# Antibody substitutions against a bacterial DNA repair protein

The target, a bacterial DNA repair protein: MTVEQRHNAAMEKFFAEHPHLLAEIQSVKPAVIEACGLTVSEYREQQRSVVFFEAARRQGLDVTELVIRLVATSPEQAQEWRLDHQRKLAEALGMDWDEYRTLNRIAD

The starting antibody Fv, numbered sequentially along each chain: VH: QVQLVQSGAEVKKPGASVKVSCKAFGYTFTDYIIHWVRQAPGQGLEWVGWILFNGGETNYAQKFQGRVTMTRDTSISTAYMELSRLRSDDTAVYYCARQDIWEGLSIALKYWGQGTMVTVSS VL: DIQMTQSPSSVSASVGDRVTIACRASQSIKNRLNWYQQRPGKAPQLLIYAKSDLESGVPSRFSGSGSGTDFTLTINSLQPEDFATYYCQQFKKGKLTFGGGTKLEIK

Modelled complex:
């Protein structure tokens, strides 16, 4: 399961559990949306993400952790996904894994 | 289809502060890095710092340490850069640029805002 | 911190010419070098990433090469739209550095 697939699955599960939040997004009239310079599709896609990110924030979580809690099927998978995220961040910041892990005090 | 839209031009006096915004459109995944890069008139590109949009962690170039603050508001998909104690040599176009950490371009600044002109004059 | 030295600072050339721009890092950055094109009055645009990989939509007349500390951007058969400023960029240990830029001007 790719990280994008995890995120999409988490959002689907989240809105299945909170259908009124999705309904609120869909209730905004197209004319109001287009006055802001967005298509209806762009607005709704953006607002789904914003509402999901806000849900993570209200729980004291970053979005990656909320996704893991919604979609991971075991503690082992959850930990594997956390380490994968840390490795990707290390790569993006131009650090090899041993350097990143030492600076952030991450155990093997 | 990712688009970064920045706030409008600013004119400030020396000693003031400025806060520039960068709003992301057309995107549902938020695991990325926002960089701020400035360019004084007729000069090259100068990195100011970055913020991890997901977690909010920051890192600033040494030159700006103590004068710059980068923040983000996840509820409106917006990153901010605030520069304080402005001087005339802070006059520049300020760009936001996005680096995605999961894409094949994970080391590059693929998406750029249009820039915000900040002019510091008495 | 890693210094990026870009040369020349400017070059004059004609449409159809071949131009080579150099970028040198003060320490090895492996293949983690990117090139940007900036047209007057516009934001920079990613041209080449990971030393030699062309960004989507970039013409094949652009190519990148090099390794470790020494990198080159080559433009074969210049077109009128190629007259711009070019920047190299590295990002290592959480710190990002641009080269000083190379302005490519019409002769």
């Amino acid at each position: 399961m790719t990280v994008e697939q995890r995120h999409n699955a988490a959002m689907e599960k989240f809105f299945a559990e909170h259908p009124h939040l999705l309904a609120e997004i869909q209730s905004v009239k197209p004319a109001v949306i287009e006055a802001c310079g967005l298509t209806v599709s762009e607005y709704r896609e953006q607002q789904r993400s914003v509402v999901f990110f806000e849900a993570a924030r209200r729980q004291g979580l970053d979005v990656t952790e909320l996704v893991i809690r919604l979609v991971a099927t075991s503690p082992e998978q959850a930990q594997e996904w956390r380490l994968d995220h840390q490795r990707k961040l290390a790569e993006a910041l131009g650090m090899d894994w041993d350097e990143y892990r030492t600076l952030n005090r991450i155990a093997d | 289809q990712v688009q970064l839209v920045q706030s409008g031009a600013e004119v400030k006096k020396p000693g003031a502060s400025v806060k520039v915004s960068c709003k992301a459109f057309g995107y549902t995944f938020t695991d990325y890095i926002i960089h701020w890069v400035r360019q004084a008139p007729g000069q090259g590109l100068e990195w100011v710092g970055w913020i991890l949009f997901n977690g909010g962690e920051t890192n600033y170039a040494q030159k700006f340490q103590g004068r710059v603050t980068m923040t983000r508001d996840t509820s409106i998909s917006t990153a901010y850069m605030e520069l304080s104690r402005l001087r005339s040599d802070d006059t520049a176009v300020y760009y936001c640029a996005r680096q995605d950490i999961w894409e094949g371009l994970s080391i590059a600044l693929k998406y750029w805002g249009q820039g915000t002109m900040v002019t510091v004059s008495s | 911190d890693i210094q990026m030295t870009q040369s020349p600072s400017s070059v004059s050339a004609s449409v159809g010419d071949r131009v080579t721009i150099a970028c040198r890092a003060s320490q090895s950055i492996k293949n983690r070098l990117n090139w940007y094109q900036q047209r007057p009055g516009k934001a920079p645009q990613l041209l080449i990433y990971a030393k030699s990989d062309l960004e989507s939509g970039v013409p094949s007349r652009f190519s990148g090469s090099g390794s470790g500390t020494d990198f080159t951007l080559t433009i074969n058969s210049l077109q009128p739209e190629d007259f711009a400023t070019y920047y190299c960029q590295q990002f290592k240990k959480g710190k990002l550095t641009f080269g000083g830029g190379t302005k490519l001007e019409i002769k």

Every structure and every change in binding described here is a computed prediction, with no measurement behind it.

## The heavy-chain loops

What happens with heavy isoleucine 33 to tryptophan and heavy isoleucine 107 to leucine?

Result: The design scores far below the starting antibody, which remains the template, the best design so far. No reliable pose emerges. Heavy Ile33 only grazes target Leu89, Ala92 and Leu93, and tryptophan may be too bulky there, though either substitution could be responsible.

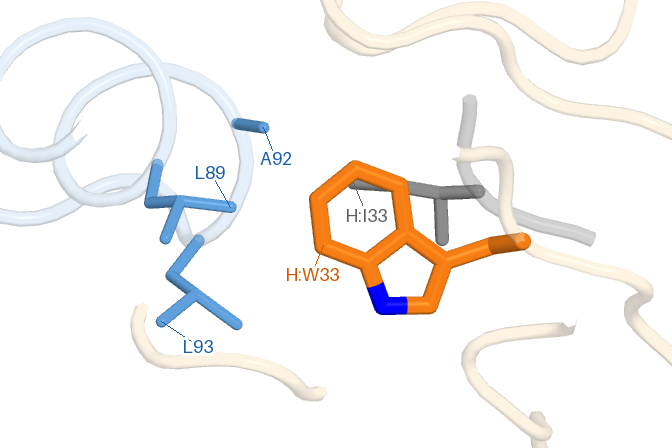
Heavy isoleucine 33 to tryptophan beside target Leu89, Ala92 and Leu93, with the old side chain gray, the new one orange and the target blue. The close-ups each come from a single predicted structure, whose polar contacts are dashed; only those that persist from model to model count as bonds in the text.

How do heavy tryptophan 102 to tyrosine and light lysine 92 to asparagine fare?

Result: They come out about level with the template. Heavy Tyr102 still rests against target Val3, His85 and Lys88, and trades contact with Asp84 for a hydrogen bond to His85. Heavy Asp31 loses its own bond to that histidine. Light position 92 stays peripheral.

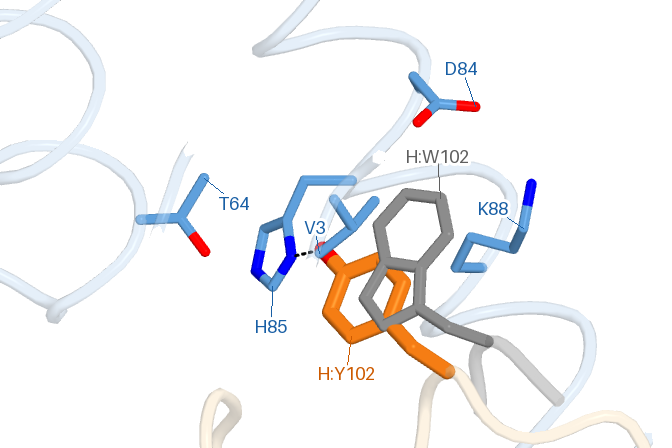
Heavy tryptophan 102 to tyrosine among target Val3, Asp84, His85 and Lys88.

What follows from heavy phenylalanine 29 to glutamine, heavy isoleucine 33 to valine and heavy isoleucine 107 to tryptophan?

Result: This design comes out behind in the prediction. Heavy Gln29 only brushes target Val3 and His7, where the ring sat snugly, suggesting that a nonpolar side chain fits better. Heavy Trp107 gains a hydrogen bond to the target Glu91 backbone, but light Arg32 loses one.

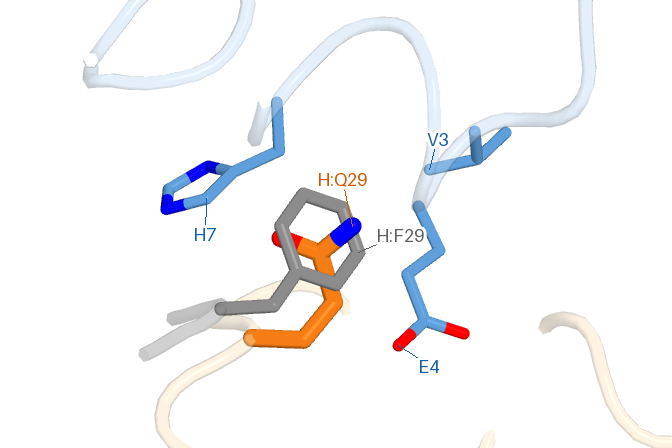
Heavy phenylalanine 29 to glutamine near target Val3, Glu4 and His7.

What about heavy glycine 26 to tyrosine, heavy asparagine 54 to lysine and heavy isoleucine 107 to asparagine?

Result: The combination scores below the template. Heavy Asn54 hydrogen-bonds to target Thr64 and the Val63 backbone, whereas lysine lies against target Phe53, perhaps too long to make those bonds. The other new residues scarcely meet the target.

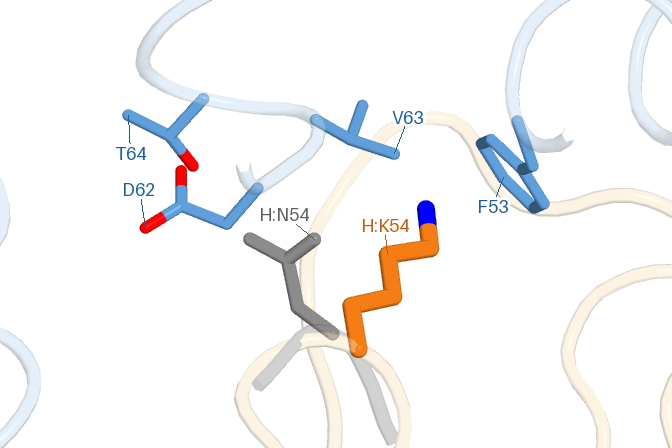
Heavy asparagine 54 to lysine with target Phe53, Asp62, Val63 and Thr64.

Where do heavy phenylalanine 53 to serine and heavy serine 106 to tyrosine leave the design?

Result: It falls far behind in the prediction, with no dependable pose. In the template, heavy Phe53 has no consistent target contact and heavy Ser106 only skims target Glu91 and Ala92, so the contacts do not explain the drop.

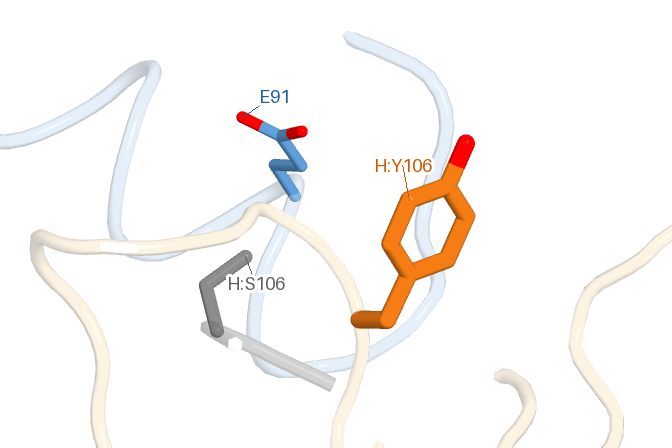
Heavy serine 106 to tyrosine, overlaid on the template's pose near target Glu91.

What if heavy tryptophan 102 to tyrosine comes with light lysine 92 to threonine?

Result: The prediction is essentially unchanged. Heavy Tyr102 again gives up target Asp84 and bonds to target His85, while light Thr92, like the lysine, hardly reaches target Leu93 and Gly94. Either aromatic residue seems acceptable at heavy position 102.

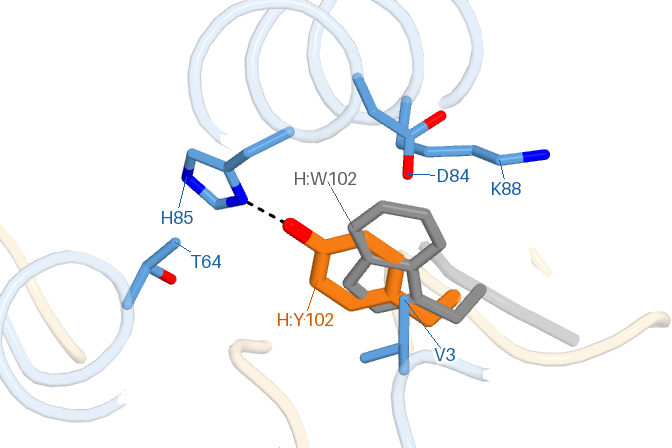
Heavy tryptophan 102 to tyrosine beside target Val3, Asp84, His85 and Lys88.

## Around the first heavy-chain loop

How does the design respond to heavy phenylalanine 29 to tyrosine and heavy aspartate 31 to glutamine?

Result: It scores below the template. Heavy Tyr29 keeps target His7 but loses Val3. Heavy Gln31 bonds to target Thr64, giving up the aspartate's packing and hydrogen bond with target His85. Either loss could matter.

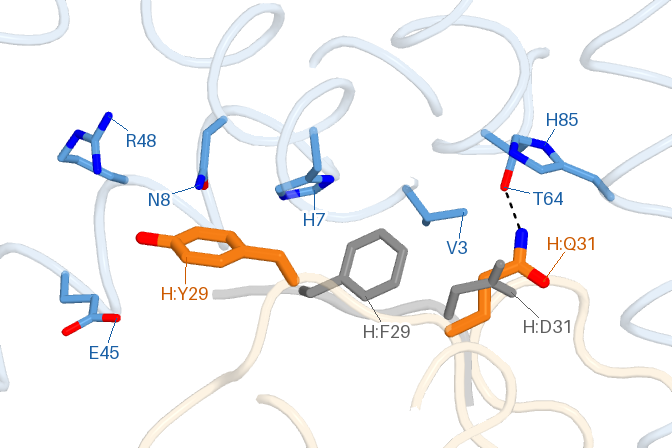
Heavy phenylalanine 29 to tyrosine and aspartate 31 to glutamine, with target Val3, His7, Thr64 and His85.

What comes of heavy threonine 30 to valine and heavy serine 106 to histidine?

Result: The pair scores roughly even with the template. Swapping a hydroxyl for a methyl, heavy Val30 keeps target Phe53 and adds Val63. Heavy His106 settles against target Glu91. The extra contact brings no clear predicted gain.

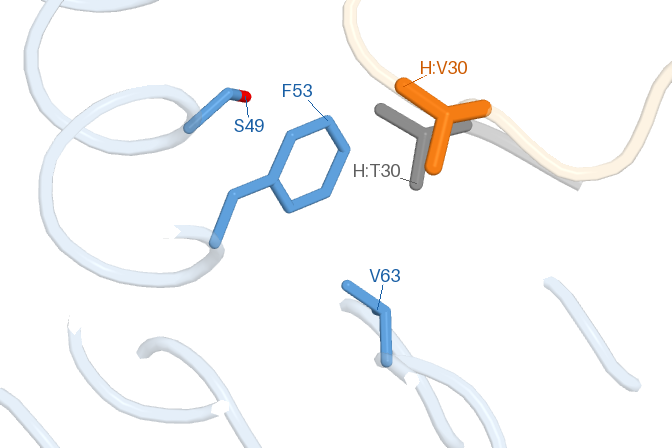
Heavy threonine 30 to valine near target Ser49, Phe53 and Val63.

What do heavy threonine 28 to leucine and heavy isoleucine 33 to phenylalanine do?

Result: The design is about level with the template. Heavy position 28 loses its backbone hydrogen bond to target His7 and its contact with Glu45, while heavy Phe33 presses against target Leu89 and Leu93. The hydrophobic gain may offset the losses.

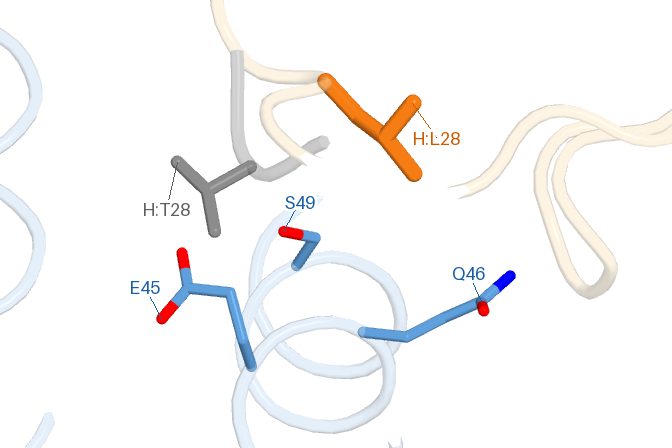
Heavy threonine 28 to leucine near target Glu45, Gln46 and Ser49.

How do heavy threonine 28 to valine, heavy phenylalanine 29 to tyrosine and heavy aspartate 31 to lysine fare together?

Result: They score far below the template. Hydrogen bonds disappear between heavy position 28 and target His7, heavy position 31 and target His85, and heavy Asn54 and target Thr64. Heavy Tyr29 exchanges target Val3 for Glu4. Heavy Glu103 also approaches target Asp84, where the negative charges may repel.

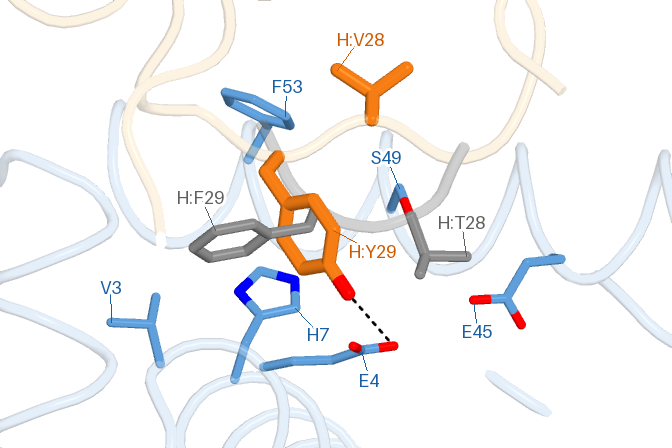
Heavy phenylalanine 29 to tyrosine and threonine 28 to valine, with target Val3, Glu4, His7 and Phe53.

## The surfaces around target Leu93 and Thr64

What is the effect of heavy tryptophan 50 to serine and light glycine 94 to tyrosine?

Result: The prediction puts this design far behind. Heavy Trp50 covers target Leu93, which the small serine fails to reach. Light Tyr94 keeps its backbone bond to that leucine and adds packing, but apparently cannot compensate and may carry its own cost.

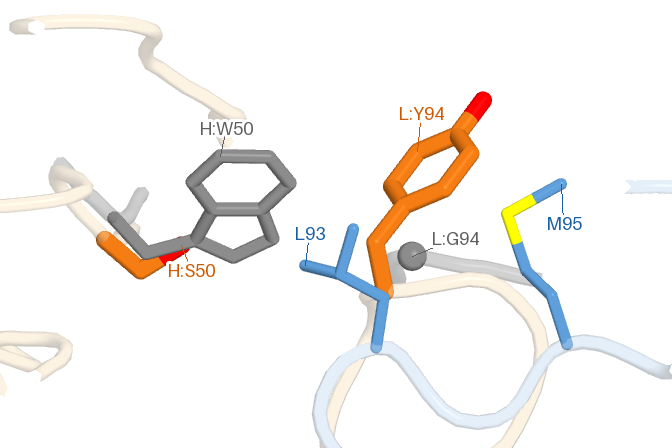
Light glycine 94 to tyrosine and heavy tryptophan 50 to serine around target Leu93 and Met95.

What about heavy aspartate 31 to histidine with light glycine 94 to phenylalanine?

Result: This pairing scores below the template. Light Phe94 adds contact with target Leu93 and Met95. Heavy His31 bonds to target Thr64 instead of His85, while heavy Asn54 loses its hold on target Asp62, Val63 and Thr64. The new histidine may be competing with the asparagine.

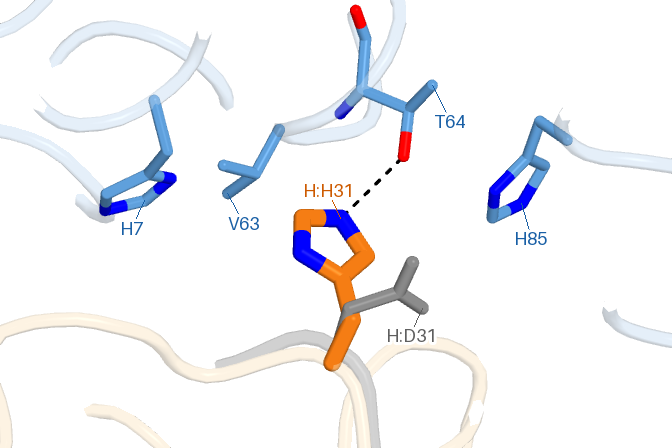
Heavy aspartate 31 to histidine among target His7, Val63, Thr64 and His85.

What happens with heavy asparagine 54 to phenylalanine and heavy glutamine 99 to glycine?

Result: The design comes out far behind in the prediction and cannot be placed reliably. Neither replacement has a side chain that can hydrogen-bond, so the links from heavy Asn54 to target Thr64 and from heavy Gln99 to the target Ala92 backbone are probably lost.

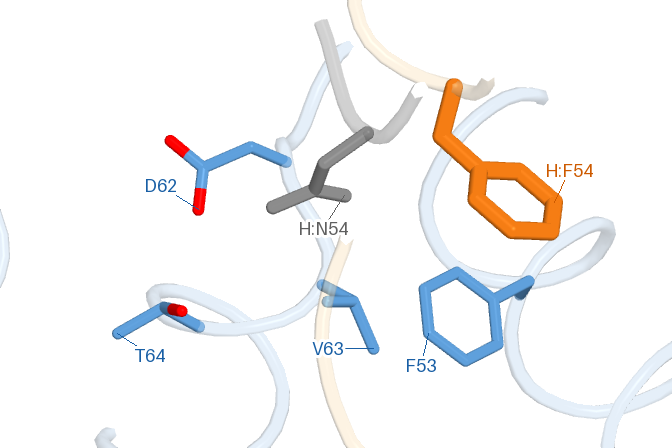
Heavy asparagine 54 to phenylalanine with target Phe53, Asp62, Val63 and Thr64.

What follows from heavy asparagine 54 to aspartate and light lysine 93 to serine?

Result: This design scores above the template and replaces it, carrying both substitutions forward. Heavy Asp54 keeps the asparagine's hydrogen bonds and adds one to the target Thr64 backbone. A carboxylate readily accepts bonds from backbone amides, which may outweigh repulsion from nearby target Asp62. Light Ser93 gains a bond to target Glu99, so the credit cannot be assigned to either alone.

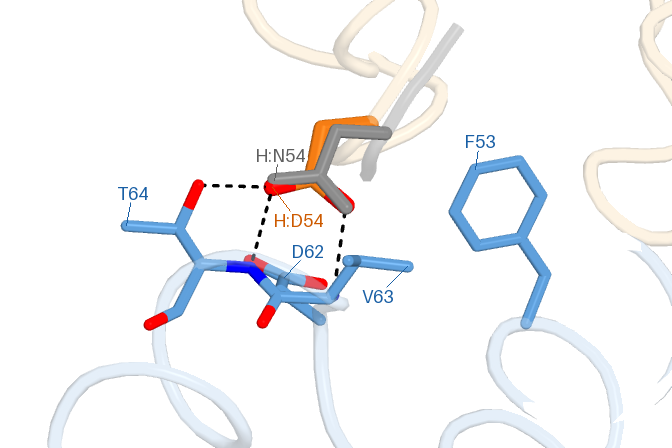
Heavy asparagine 54 to aspartate with target Phe53, Asp62, Val63 and Thr64.

## The nonpolar patches around target Phe53 and Leu89

How do heavy threonine 30 to proline, heavy tryptophan 102 to tyrosine and light phenylalanine 91 to leucine fare?

Result: They come out ahead in the prediction, and all three enter the template. Heavy Pro30 meets target Phe53 and Val63, where the threonine no longer had a stable contact. Neighboring heavy Phe29 gains target Met11, Phe52 and Phe53, possibly because proline reshapes the loop. Heavy Tyr102 bonds to target His85 as heavy Asp31 lets go, and light Leu91 preserves contact with target Leu93.

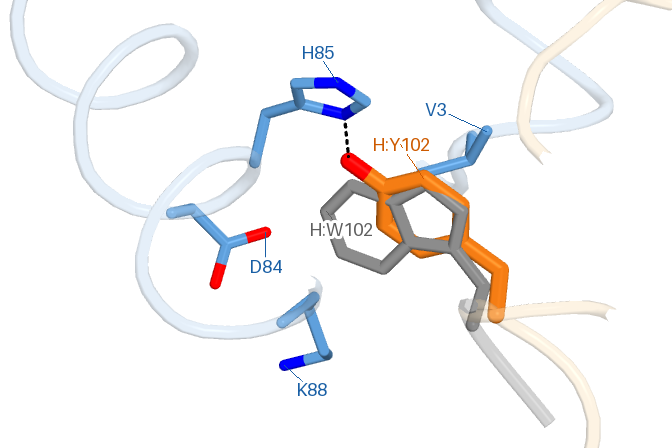
Heavy tryptophan 102 to tyrosine with target Val3, Asp84, His85 and Lys88.

Where do heavy phenylalanine 29 to tyrosine and heavy aspartate 54 to asparagine leave the design?

Result: It scores below the new template. Heavy Phe29 nestles among target His7, Met11, Phe52, Phe53, Val63 and Val67, whereas tyrosine reaches only target Val3 and His7. Its hydroxyl may suit this largely nonpolar pocket poorly. Heavy Asn54 also lacks the bond to the target Thr64 backbone.

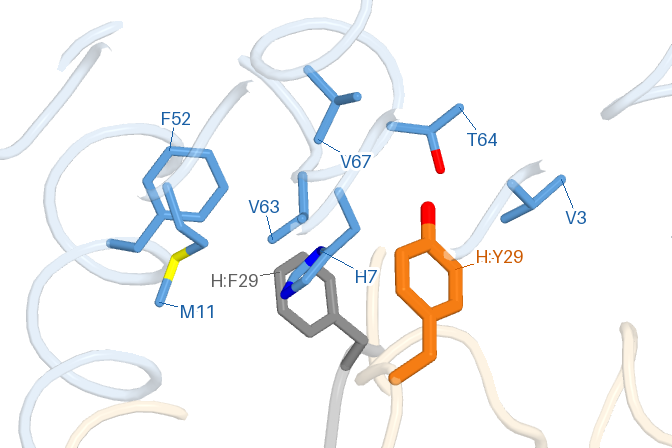
Heavy phenylalanine 29 to tyrosine among target Val3, His7, Met11, Phe52, Val63 and Val67.

What comes of heavy tryptophan 50 to proline and light glycine 94 to tyrosine?

Result: The pair lands far behind in the prediction, without a trustworthy pose. Proline removes the broad ring that lay on target Leu93 and may distort the heavy backbone, while tyrosine restricts a flexible light-chain position. Their effects cannot be separated.

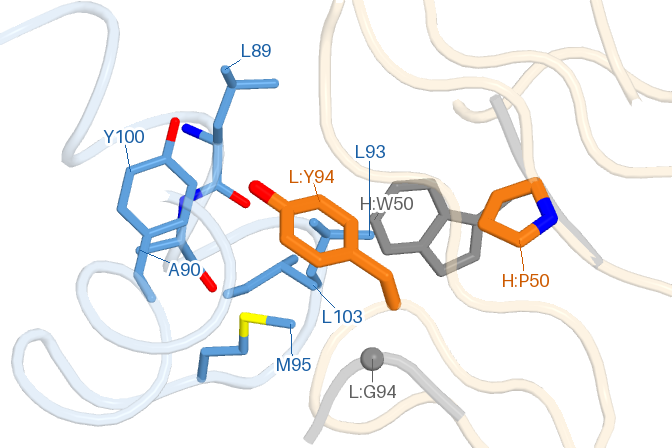
Light glycine 94 to tyrosine and heavy tryptophan 50 to proline, overlaid on the template's pose near target Leu89, Leu93, Met95 and Leu103.

What do heavy leucine 52 to isoleucine and light lysine 30 to arginine do?

Result: The design scores above the template, and both substitutions are kept. Heavy Ile52 touches target Leu89 as the leucine did, and neither residue at light position 30 holds a lasting target contact. The contacts leave this gain unexplained.

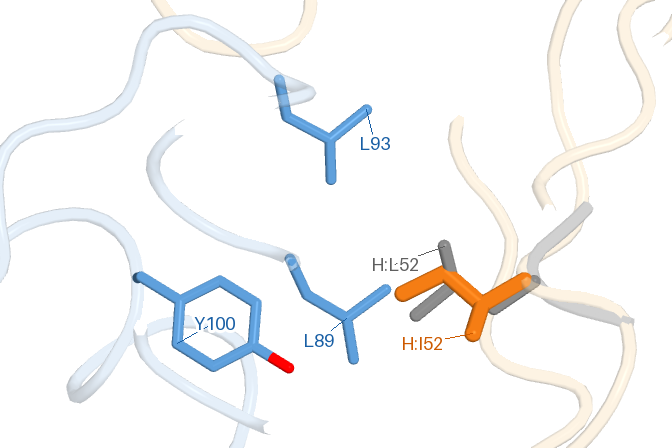
Heavy leucine 52 to isoleucine near target Leu89, Leu93 and Tyr100.

## The whole interface

That design is the best overall and scores far above the start, with a confidently predicted interface. It carries heavy Pro30, Ile52, Asp54 and Tyr102, and light Arg30, Leu91 and Ser93.

Its sequence: VH: QVQLVQSGAEVKKPGASVKVSCKAFGYTFPDYIIHWVRQAPGQGLEWVGWIIFDGGETNYAQKFQGRVTMTRDTSISTAYMELSRLRSDDTAVYYCARQDIYEGLSIALKYWGQGTMVTVSS VL: DIQMTQSPSSVSASVGDRVTIACRASQSIRNRLNWYQQRPGKAPQLLIYAKSDLESGVPSRFSGSGSGTDFTLTINSLQPEDFATYYCQQLKSGKLTFGGGTKLEIK

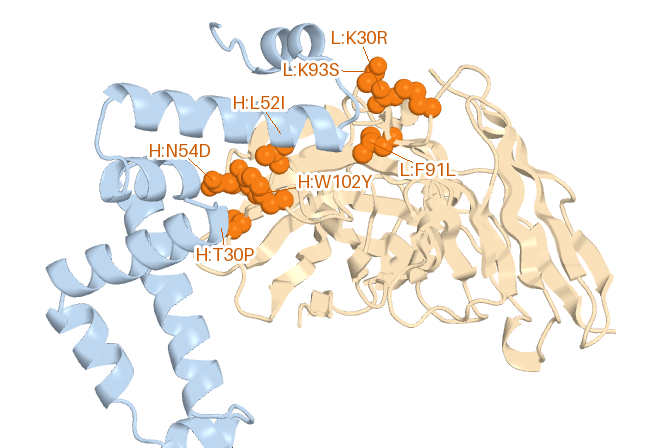
The final complex, with the target pale blue, the antibody pale orange and side chains that differ from the start as orange spheres.

Because substitutions always come in groups, preferences at single positions are inferences. The predictions favor nonpolar side chains on two patches. Heavy Phe29 and Pro30 occupy the one around target Phe53 and Val63. Heavy Ile33, Trp50, Ile52 and Ile101, with light Leu91, cover the one around target Leu89 and Leu93.

They also favor well-placed hydrogen bonds: a short acceptor, preferably aspartate, at heavy position 54 for target Val63 and Thr64, and donors at heavy Gln99 and light Arg32 for the target backbone around Ala92. Light Ser93 and Gly94 pair with the backbone of target Gly94 and Leu93, and the serine also reaches target Glu99. Tyrosine or tryptophan at heavy position 102 suits target His85 and Lys88.

The predictions argue against more polar residues at heavy position 29, long or bulky ones at heavy 54, tryptophan at heavy 33, replacing heavy Asp31 or Trp50, and aromatic residues in place of light Gly94.